Antibody Fv replacements against a bacterial thioesterase domain-containing protein

Target, a bacterial thioesterase domain-containing protein: MTKLGWQPNHSFIVRMKTWFDQTDGLGILHHSHYVLLMERAQKTFFVEVMGKDTLDPAIAPDVYVVVRDLQLHYHSPIRPECEVDVILKVKKVRAAGLTVDFEFRSTDHSVLYARGSRTVCRLEGTSHQPCPWTEEFREKHEKLIG

Starting Fv, heavy and light variable domains: VH: DVQLQESGPSLVKPSQTLSLTCSVTGDSITNMFLSWIRKFPGNRLEYMGYVDIVGNTNYNPSLKSRISITRDTSKNQYYLDLNSVTTEDTATYYCANWQLKYWGQGTLVTVSA VL: DIVLTQSPATLSVTPGNSVSLSCRASQSIRYDLHWYQQKSHESPRLLIKYASDLESGIPSRFRGRGRGTRFRLSINSVETEDFGMYFCQQSKTENFTFGGGTKLEIK

Structure prediction before any mutation:
């Protein structure tokens, strides 16, 4: 997994390798594996935006989240083994929610494999109830809406 | 850590092509957008353009008829060519990543007869 | 092109005092404004990204604020190593532009 970093219009790119053990019986990337790629890419994005290389909620309180919504639209199959560019863009920041748009593309960007979105909600660690993002999180992500 | 280093001639004659090399260490140039910037006498900075991770370019419109940014991924280098230079192209030239976080040391290029 | 106008052109200060530098954009650039320091014979150094986000390794005495067309860089309790040039830069468009700079010098 390679962080390619920021692009025009506040897009962020993570390049990931796909492997044969991730395929279905037709030799194409299993539709459920896209969700794992989204999660890994968004983790990399969080570390980049917040500058905190930790998943400890005591140090980085905004890491304690659950997925509320997930959408994927498949356009062209991915045929492992190959590299895929996962392109993220912040769509919406709500008080306790963050929606990120995703694209999956070939490394030359000529093929669109899939599009999607992922919405997470921050939870309070003791009560497990939704709670507002820290001010730092909200300010840093709102600047990236485009 | 990513490091960038400019190299090339310090003196170029008018009407010639100014050619500079940026050598990159610490990461592959296929993993980043790469830029050229210049600083004129009098402290004016001008963004010249970039090359993206797939080799496509975007140039400052004021330069687009004269500028070419290219790269050699096997050498991990990228290049600036500025054609038909005049004394007004005398500047310190910098290579940098697209976010302008990592900069080379800069190289002064003087254009004179 | 988006024009960035920095003021003042020169700012003289005694170390220990605080200063504020201004950058005005010719049109709204939202938060896409970044601040750089450049000392003599050095490359520009990124200080603040996206109007107010302090770059890693930059002392907390540097603070950025603003949005839209009006931006400021503040240096609280100026130190001797802070003297040099300061530039703002916009990334709202792919044709990045820079301000004309503010020279911070010892009084």
């Amino acid at each position: 997994m390679t962080k390619l970093g920021w692009q025009p219009n506040h897009s962020f790119i993570v390049r990931m390798k796909t492997w044969f053990d991730q395929t279905d019986g037709l030799g194409i990337l299993h539709h459920s594996h896209y969700v794992l790629l989204m999660e890994r890419a968004q983790k990399t994005f969080f570390v980049e935006v917040m500058g905190k290389d930790t998943l400890d909620p005591a140090i980085a309180p905004d890491v304690y989240v659950v997925v509320r919504d997930l959408q994927l639209h498949y356009h062209s199959p991915i045929r492992p083994e190959c590299e895929v560019d996962v392109i993220l863009k912040v769509k919406k920041v709500r008080a306790a929610g963050l929606t990120v748009d995703f694209e999956f593309r070939s490394t030359d960007h000529s093929v669109l494999y899939a599009r999607g979105s992922r919405t997470v909600c921050r939870l309070e660690g003791t009560s497990h109830q939704p709670c507002p993002w820290t001010e730092e999180f909200r300010e840093k992500h709102e600047k990236l809406i485009g | 850590d990513v490091q960038l280093q400019e190299s090339g001639p310090s003196l170029v004659k008018p009407s010639q092509t100014l050619s500079l090399t940026c050598s990159v260490t610490g990461d592959s140039i296929t993993n980043m957008f790469l830029s050229w910037i210049r600083k004129f006498p009098g402290n004016r900075l001008e963004y010249m353009g970039y090359v993206d991770i797939v080799g496509n370019t975007n140039y400052n419109p004021s330069l687009k008829s004269r500028i070419s940014i290219t790269r050699d991924t096997s050498k991990n280098q990228y290049y600036l060519d500025l054609n038909s230079v005049t004394t007004e192209d005398t500047a310190t030239y910098y290579c940098a990543n697209w976010q302008l976080k990592y900069w080379g040391q800069g190289t002064l290029v003087t254009v004179s007869a | 092109d988006i024009v960035l106008t920095q003021s003042p052109a020169t700012l003289s200060v005694t170390p220990g005092n605080s200063v504020s530098l201004s950058c005005r954009a010719s049109q709204s650039i939202r938060y896409d404004l970044h601040w750089y320091q450049q000392k003599s014979h050095e490359s520009p150094r990124l200080l603040i990204k996206y109007a107010s986000d302090l770059e890693s390794g930059i002392p907390s005495r540097f603070r950025g604020r603003g949005r839209g067309t009006r931006f400021r860089l503040s240096i609280n309790s100026v130190e001797t190593e802070d003297f040099g040039m300061y530039f703002c830069q916009q990334s709202k468009t792919e044709n990045f532009t820079f301000g004309g700079g503010t020279k911070l010098e010892i009084k």

The site ran along a strand near the target's N-terminus, from Thr2 and Leu4 through Trp6, Gln7 and Pro8 to His10. It also took in a loop bearing Asp108 and His109, and the C-terminal helix with Lys140, Glu142, Lys143 and Leu144, followed by Ile145. In the starting design, the heavy chain covered the early part of the strand and the loop, while the light chain mainly faced His10 and the helix.

All structures and outcomes here were computed by structure prediction and may not reflect real binding. Each candidate was made from the working design, the best up to that point, and compared with it. Antibody residues are marked heavy or light and numbered sequentially along each chain, and all other residues are the target's.

1. With heavy Asn31Asp and light Asp53Ser, predicted binding came out far weaker than for the starting design. Heavy Asn31 in CDR-H1 had rested against Thr2 and Leu4, while light Asp53 in CDR-L2 had lain beside Lys140 and formed a salt bridge with Lys143. The candidate could not be placed reliably on the target. Putting a charge next to a leucine and removing one from between two lysines were both plausible causes. Neither replacement was kept.

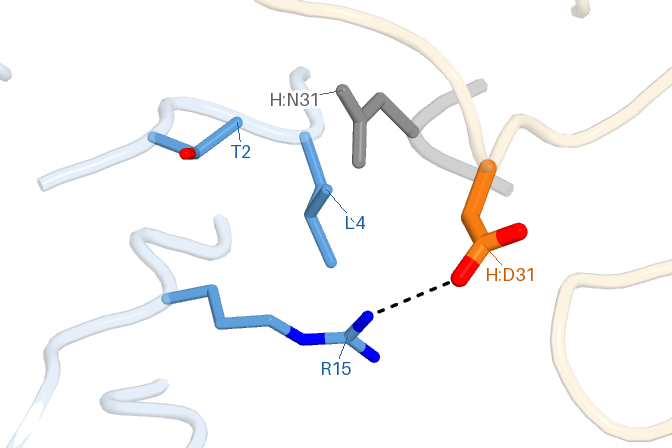
Heavy Asn31Asp near target Thr2, Leu4 and Arg15, with the old side chain in gray, the new one in orange and target residues in blue. The close-ups each come from a single predicted structure, whose polar contacts are dashed; the text counts only contacts that most of the models share.

2. In comparison to the working design, the candidate carrying light Asp32Asn and light Tyr50Phe showed a large loss of predicted affinity. Light Asp32 in CDR-L1 had hydrogen-bonded to His10. Light Tyr50 in CDR-L2 had leaned on His10 and Leu144 and made a backbone hydrogen bond with Lys143. The replacements removed only a charge and a hydroxyl, yet no dependable complex emerged. Asparagine may have been a poorer partner for the histidine, but the two effects could not be separated. Both were dropped.

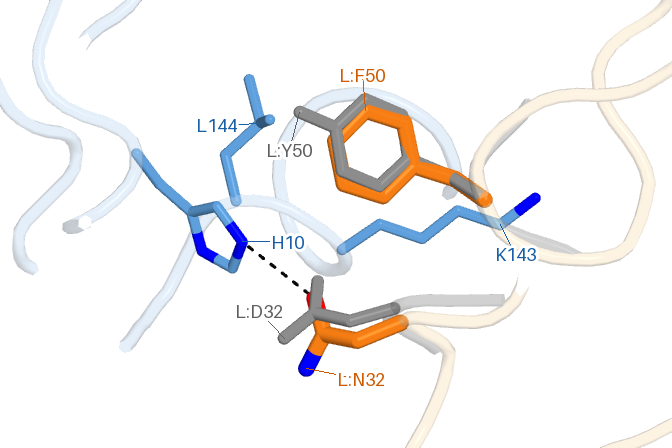
Light Tyr50Phe and light Asp32Asn with target His10, Lys143 and Leu144.

3. With light Asp53Thr, modelled binding weakened sharply. Threonine is polar but neutral, so it could not reproduce the salt bridge to Lys143 or offset the charge of Lys140, and the position of the Fv became uncertain. This replacement was made alone, which suggested that losing the carboxylate could also have been enough to explain candidate 1. The aspartate stayed.

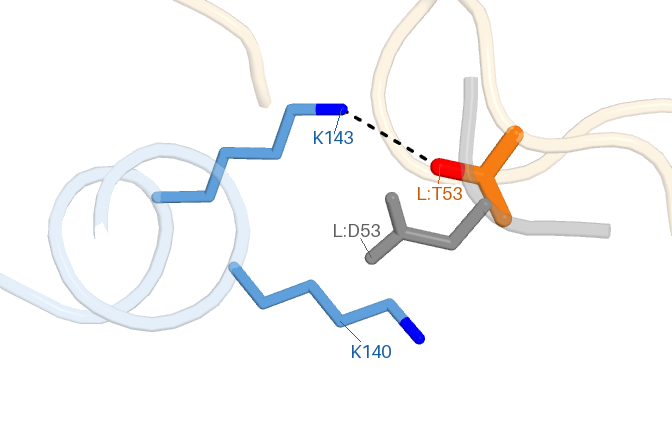
Light Asp53Thr beside target Lys140 and Lys143.

4. Heavy Tyr50Leu appeared, in the prediction, to impair binding severely. This CDR-H2 tyrosine had only grazed Pro8, yet with leucine there was no trustworthy binding arrangement. So faint a contact did not explain the loss. The ring may have supported the neighbouring loops in a way that a shorter, branched side chain could not. The tyrosine was retained.

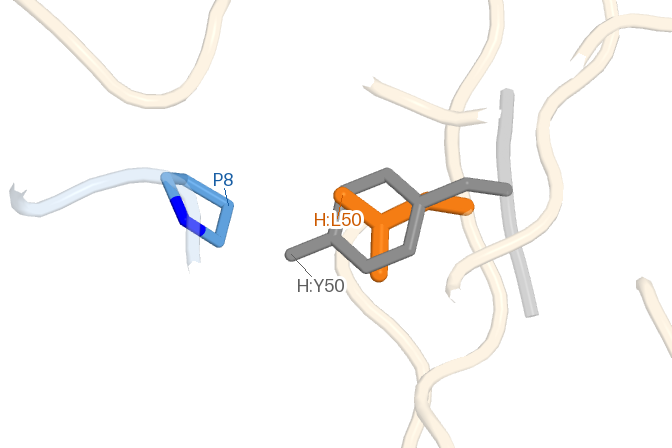
Heavy Tyr50Leu near target Pro8.

5. It seemed that heavy Trp98Tyr left predicted affinity higher. In CDR-H3, the tryptophan had covered Trp6, Gln7 and Pro8, whereas the tyrosine met only Gln7 and Pro8. The loss of a contact did not itself account for the gain. Aromatic faces sit well against proline, and the smaller ring may have kept that benefit while fitting the strand more easily. This candidate became the working design.

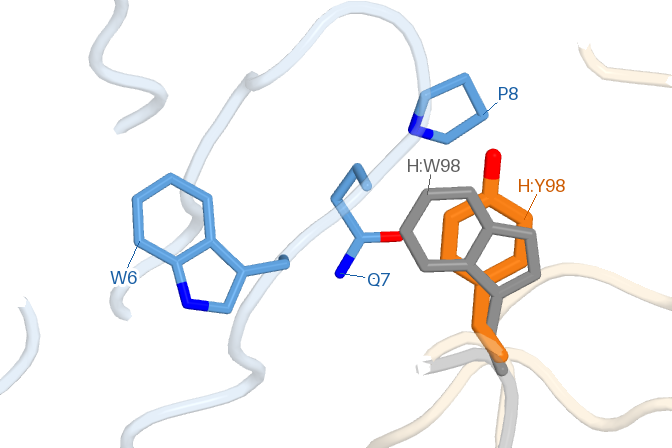
Heavy Trp98Tyr with target Trp6, Gln7 and Pro8.

6. The binder was altered by heavy Phe33Val and heavy Ile53Thr, and its modelled grip on the target tightened. Heavy Phe33 in CDR-H1 had pressed against Gln7 and Pro8, but valine only brushed these and Trp6. Heavy Ile53 in CDR-H2 had rested on His109, while threonine made faint contact with it and Gln7. Meanwhile, heavy Tyr50 settled against Pro8. Reduced bulk may have let that ring approach the strand, although neither replacement could be credited alone. Both were carried forward.

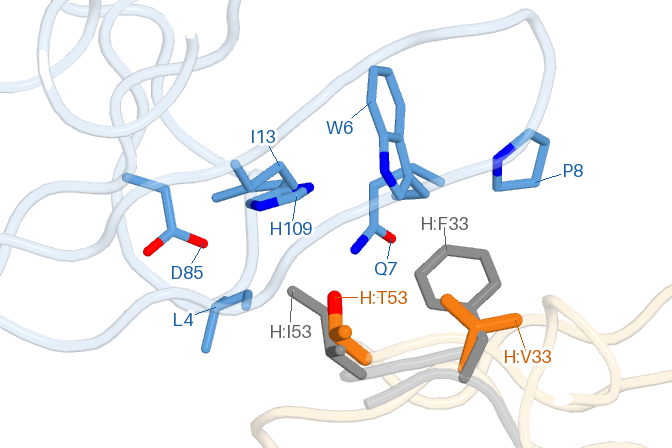
Heavy Ile53Thr and heavy Phe33Val among target residues including Trp6, Gln7, Pro8 and His109.

7. With heavy Tyr98Glu and light Tyr50Arg, computed binding came out weaker than for the working design. The glutamate lay against Trp6 and gave up the tyrosine's contacts with Gln7 and Pro8. The arginine preserved the backbone hydrogen bond to Lys143 and the contact with Leu144, and also leaned on Lys143. The cost could have come from losing a ring over the proline, from bringing a positive charge up to a lysine, or from both. The working design kept both tyrosines.

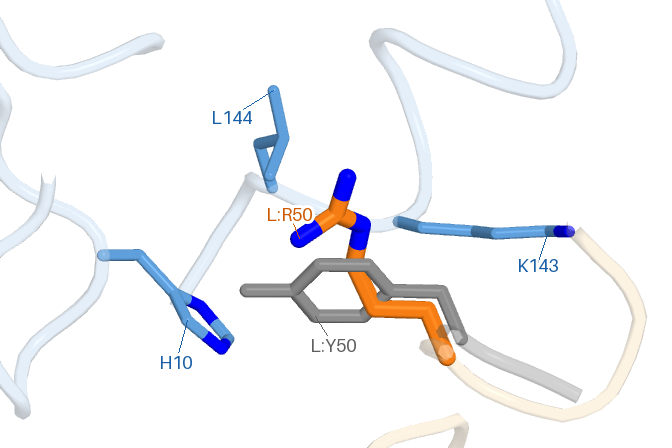
Light Tyr50Arg with target His10, Lys143 and Leu144.

8. Compared with the working design, the candidate carrying heavy Tyr50Lys and light Asp32Val showed a steep fall in predicted affinity. Lysine put a flexible, charged chain where a ring had met Pro8, and valine had no side-chain group to hydrogen-bond with His10. The modelling gave no convincing complex. The result echoed candidates 2 and 4, which had disturbed these positions separately, and either replacement might have sufficed. Both were discarded.

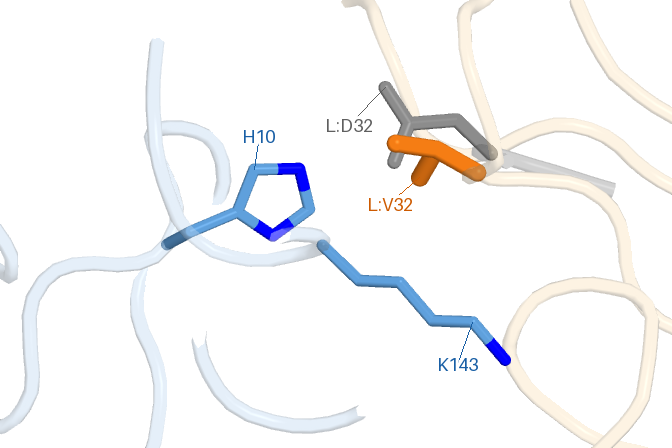
Light Asp32Val near target His10 and Lys143.

9. With light Arg30Pro, predicted binding weakened. The CDR-L1 arginine had donated hydrogen bonds to the backbone of Glu142 and Ile145, whereas proline made no lasting contact with the target. A long, positive side chain suits the exposed carbonyls at the end of a helix, so those bonds were probably missed. Proline may also have constrained the loop. The arginine remained.

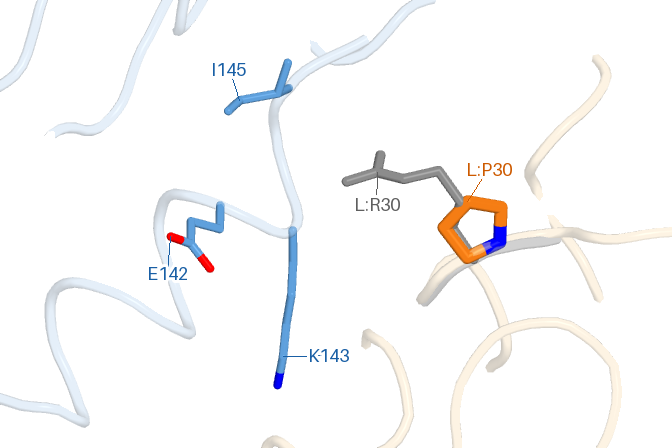
Light Arg30Pro with target Glu142, Lys143 and Ile145.

10. Heavy Val33Tyr with light Asp53Val appeared to impair modelled binding greatly. The first returned a large ring to a position where valine had skimmed Trp6, Gln7 and Pro8. The second put a nonpolar group in place of the salt bridge to Lys143. No reliable placement was found. Since losing this aspartate had been enough in candidate 3, the result said little about tyrosine at heavy position 33. Neither was adopted.

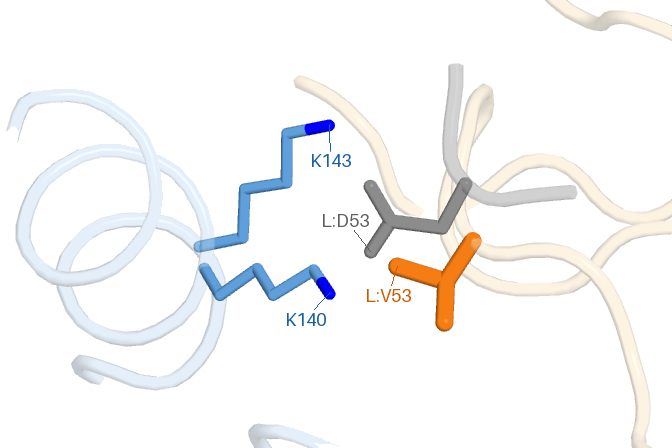
Light Asp53Val beside target Lys140 and Lys143.

11. It seemed that light Tyr50Arg and light Asp53Asn left computed affinity much lower. Both residues had engaged Lys143, and the new pair made CDR-L2 more positive opposite a lysine-bearing helix. The arginine had still allowed a defined complex in candidate 7, but here the binding mode was unresolved. That pointed towards the asparagine, which has roughly the shape of aspartate without its charge. The working design was unchanged.

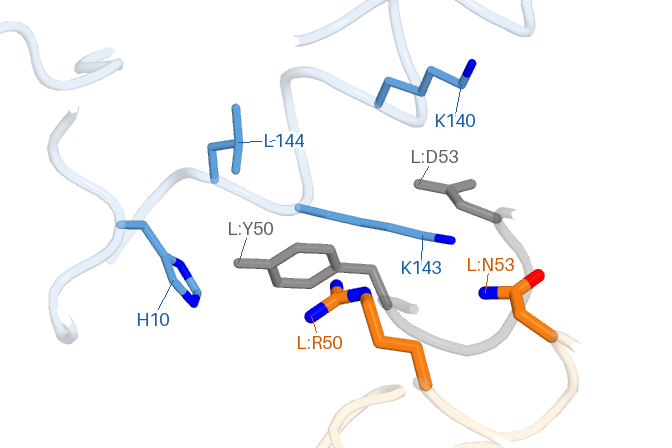
Light Tyr50Arg and light Asp53Asn with target His10, Lys140, Lys143 and Leu144.

12. The binder was altered by light Tyr31Phe and light Asp53Ser, and its predicted grip loosened considerably. Light Tyr31 in CDR-L1 had lain along Lys143, a contact that phenylalanine could in principle also make. Serine again removed the salt bridge, and again the Fv had no well-defined position. The missing charge was the likelier cause, leaving the role of the tyrosine hydroxyl open. Both replacements were set aside.

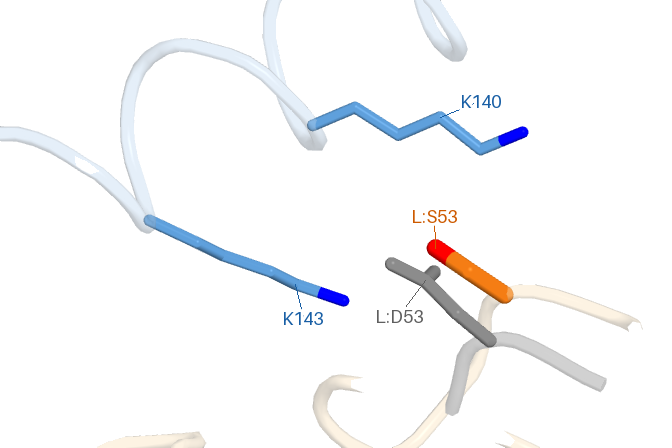
Light Asp53Ser beside target Lys140 and Lys143.

13. With heavy Thr30Ala and light Tyr50Phe, predicted binding came out about equal to that of the working design. Heavy Thr30 in CDR-H1 had been at the fringe of Arg15, and alanine just reached Arg15 and Leu4. The phenylalanine kept both the backbone hydrogen bond to Lys143 and the contact with Leu144. Its missing hydroxyl thus seemed dispensable here, which cast more suspicion on light Asp32Asn in candidate 2. With no gain, the pair was not carried forward.

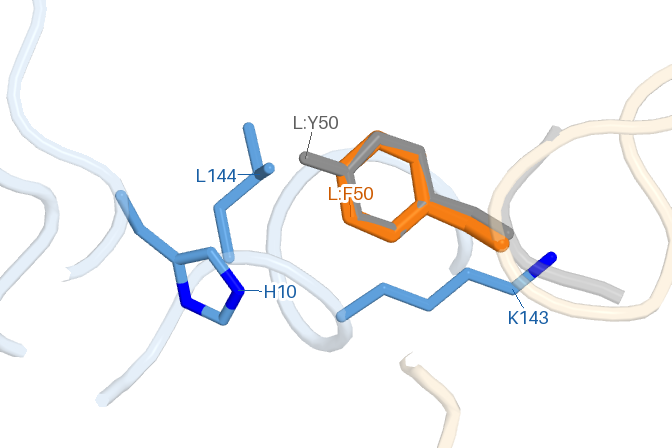
Light Tyr50Phe with target His10, Lys143 and Leu144.

14. Relative to the working design, the candidate carrying heavy Thr53Asn and heavy Gln99Ile showed a loss of modelled affinity. The asparagine rested against Leu4 instead of brushing Gln7 and His109. In CDR-H3, isoleucine met Trp6 as glutamine had, and in CDR-L3, light Glu94 lost contact with Pro8. A polar amide may have been a poor match for Leu4, but the contacts did not single out a cause. Neither replacement was kept.

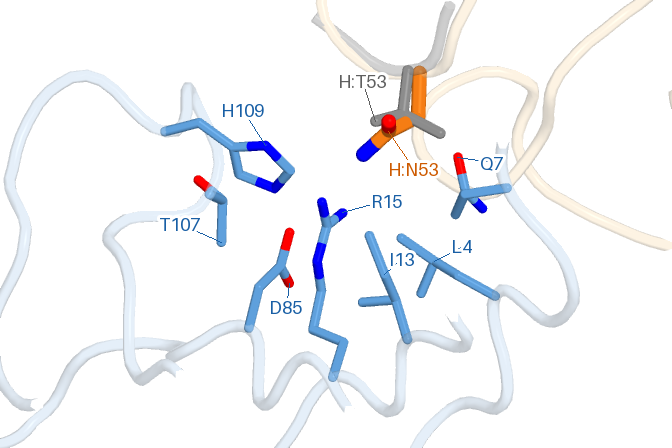
Heavy Thr53Asn among target residues including Leu4, Gln7 and His109.

15. With heavy Thr53Ile and heavy Asn58Phe, predicted binding improved. The restored isoleucine sat firmly against Gln7 and His109, which threonine had hardly reached, so the larger nonpolar group may have filled that space better. Heavy position 58 in CDR-H2 made no consistent target contact with either side chain, though an indirect contribution remained possible. Light Glu94 again left Pro8, suggesting that this contact was not essential. The candidate became the working design, with heavy Val33 and Tyr98 retained.

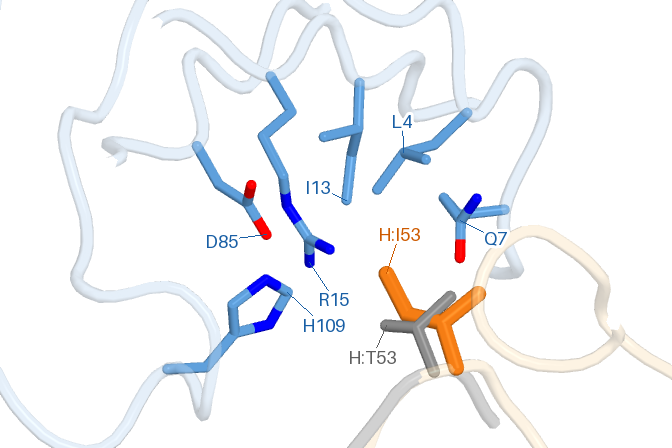
Heavy Thr53Ile among target residues including Leu4, Gln7 and His109.

16. Heavy Ile53Val with light Asp32Tyr appeared to impair computed binding. Valine, shorter by one carbon, kept the contact with Gln7 but lost His109. Light Asp32 had by then been only loosely touching His10 and Lys143, whereas the tyrosine lay against His10 and hydrogen-bonded to the backbone of Ile145. These new contacts brought no net gain, perhaps because of the lost reach towards His109 or the lost negative charge. Both replacements were dropped.

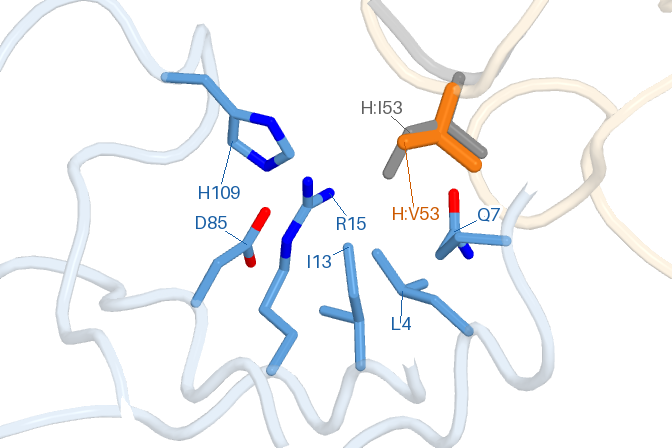
Heavy Ile53Val among target residues including Leu4, Gln7 and His109.

17. It seemed that heavy Tyr50Trp and light Tyr31Val left predicted affinity far lower. Tryptophan still met Pro8, valine still met Lys143, and heavy Val33 gained a closer contact with Pro8, so the contacts did not explain the drop. The larger indole may have crowded its surroundings, or valine may have covered the lysine less well than a ring. The working design stood.

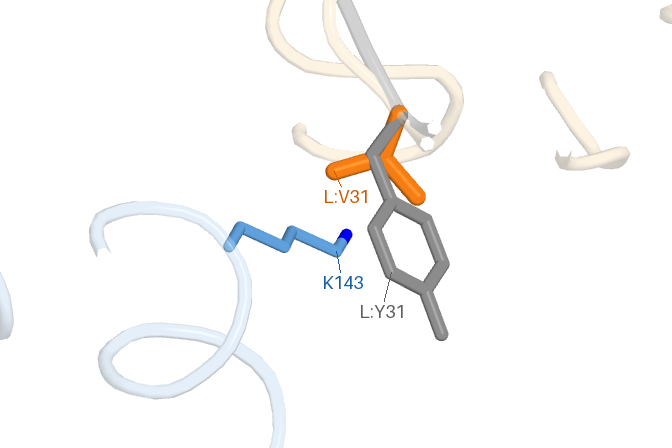
Light Tyr31Val beside target Lys143.

The best design overall was candidate 15, which differed from the start by heavy Phe33Val, Asn58Phe and Trp98Tyr. Its light chain was unchanged, and heavy position 53 had returned to isoleucine. It was predicted to bind far better than the starting design, with moderate confidence in the modelled interface.

Final Fv: VH: DVQLQESGPSLVKPSQTLSLTCSVTGDSITNMVLSWIRKFPGNRLEYMGYVDIVGNTFYNPSLKSRISITRDTSKNQYYLDLNSVTTEDTATYYCANYQLKYWGQGTLVTVSA VL: DIVLTQSPATLSVTPGNSVSLSCRASQSIRYDLHWYQQKSHESPRLLIKYASDLESGIPSRFRGRGRGTRFRLSINSVETEDFGMYFCQQSKTENFTFGGGTKLEIK

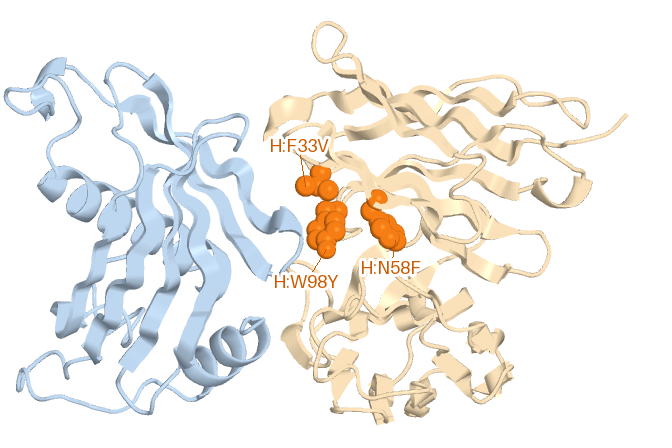
The whole final complex, with the target in pale blue, the binder in pale orange and side chains differing from the start as orange spheres.

At the target's helix, the predictions favored a negative charge opposite Lys143, supplied by light Asp53. Around it they favored light Tyr31 along the lysine, a hydrogen bond to it from light Ser52, tyrosine or phenylalanine at light position 50 against Leu144, and light Arg30 reaching the backbone of Ile145. Aspartate at light position 32, near His10, was also preferred, although it was never replaced alone.

At the strand and loop, they favored tyrosines at heavy positions 50 and 98 against Pro8, with heavy Asn31 on Leu4 and heavy Gln99 on Trp6. Nonpolar heavy Ile53 and Val54 covered Gln7, Asp108 and His109 between them. The small heavy Val33 and the aromatic heavy Phe58 each arrived in a favorable pair, so their separate value remained uncertain.

The clearest things to avoid were a neutral residue at light position 53 and any departure from heavy Tyr50, since every such candidate was predicted to bind far more weakly. Proline at light position 30 was also disfavored, as were the combinations that put arginine at light position 50, next to Lys143.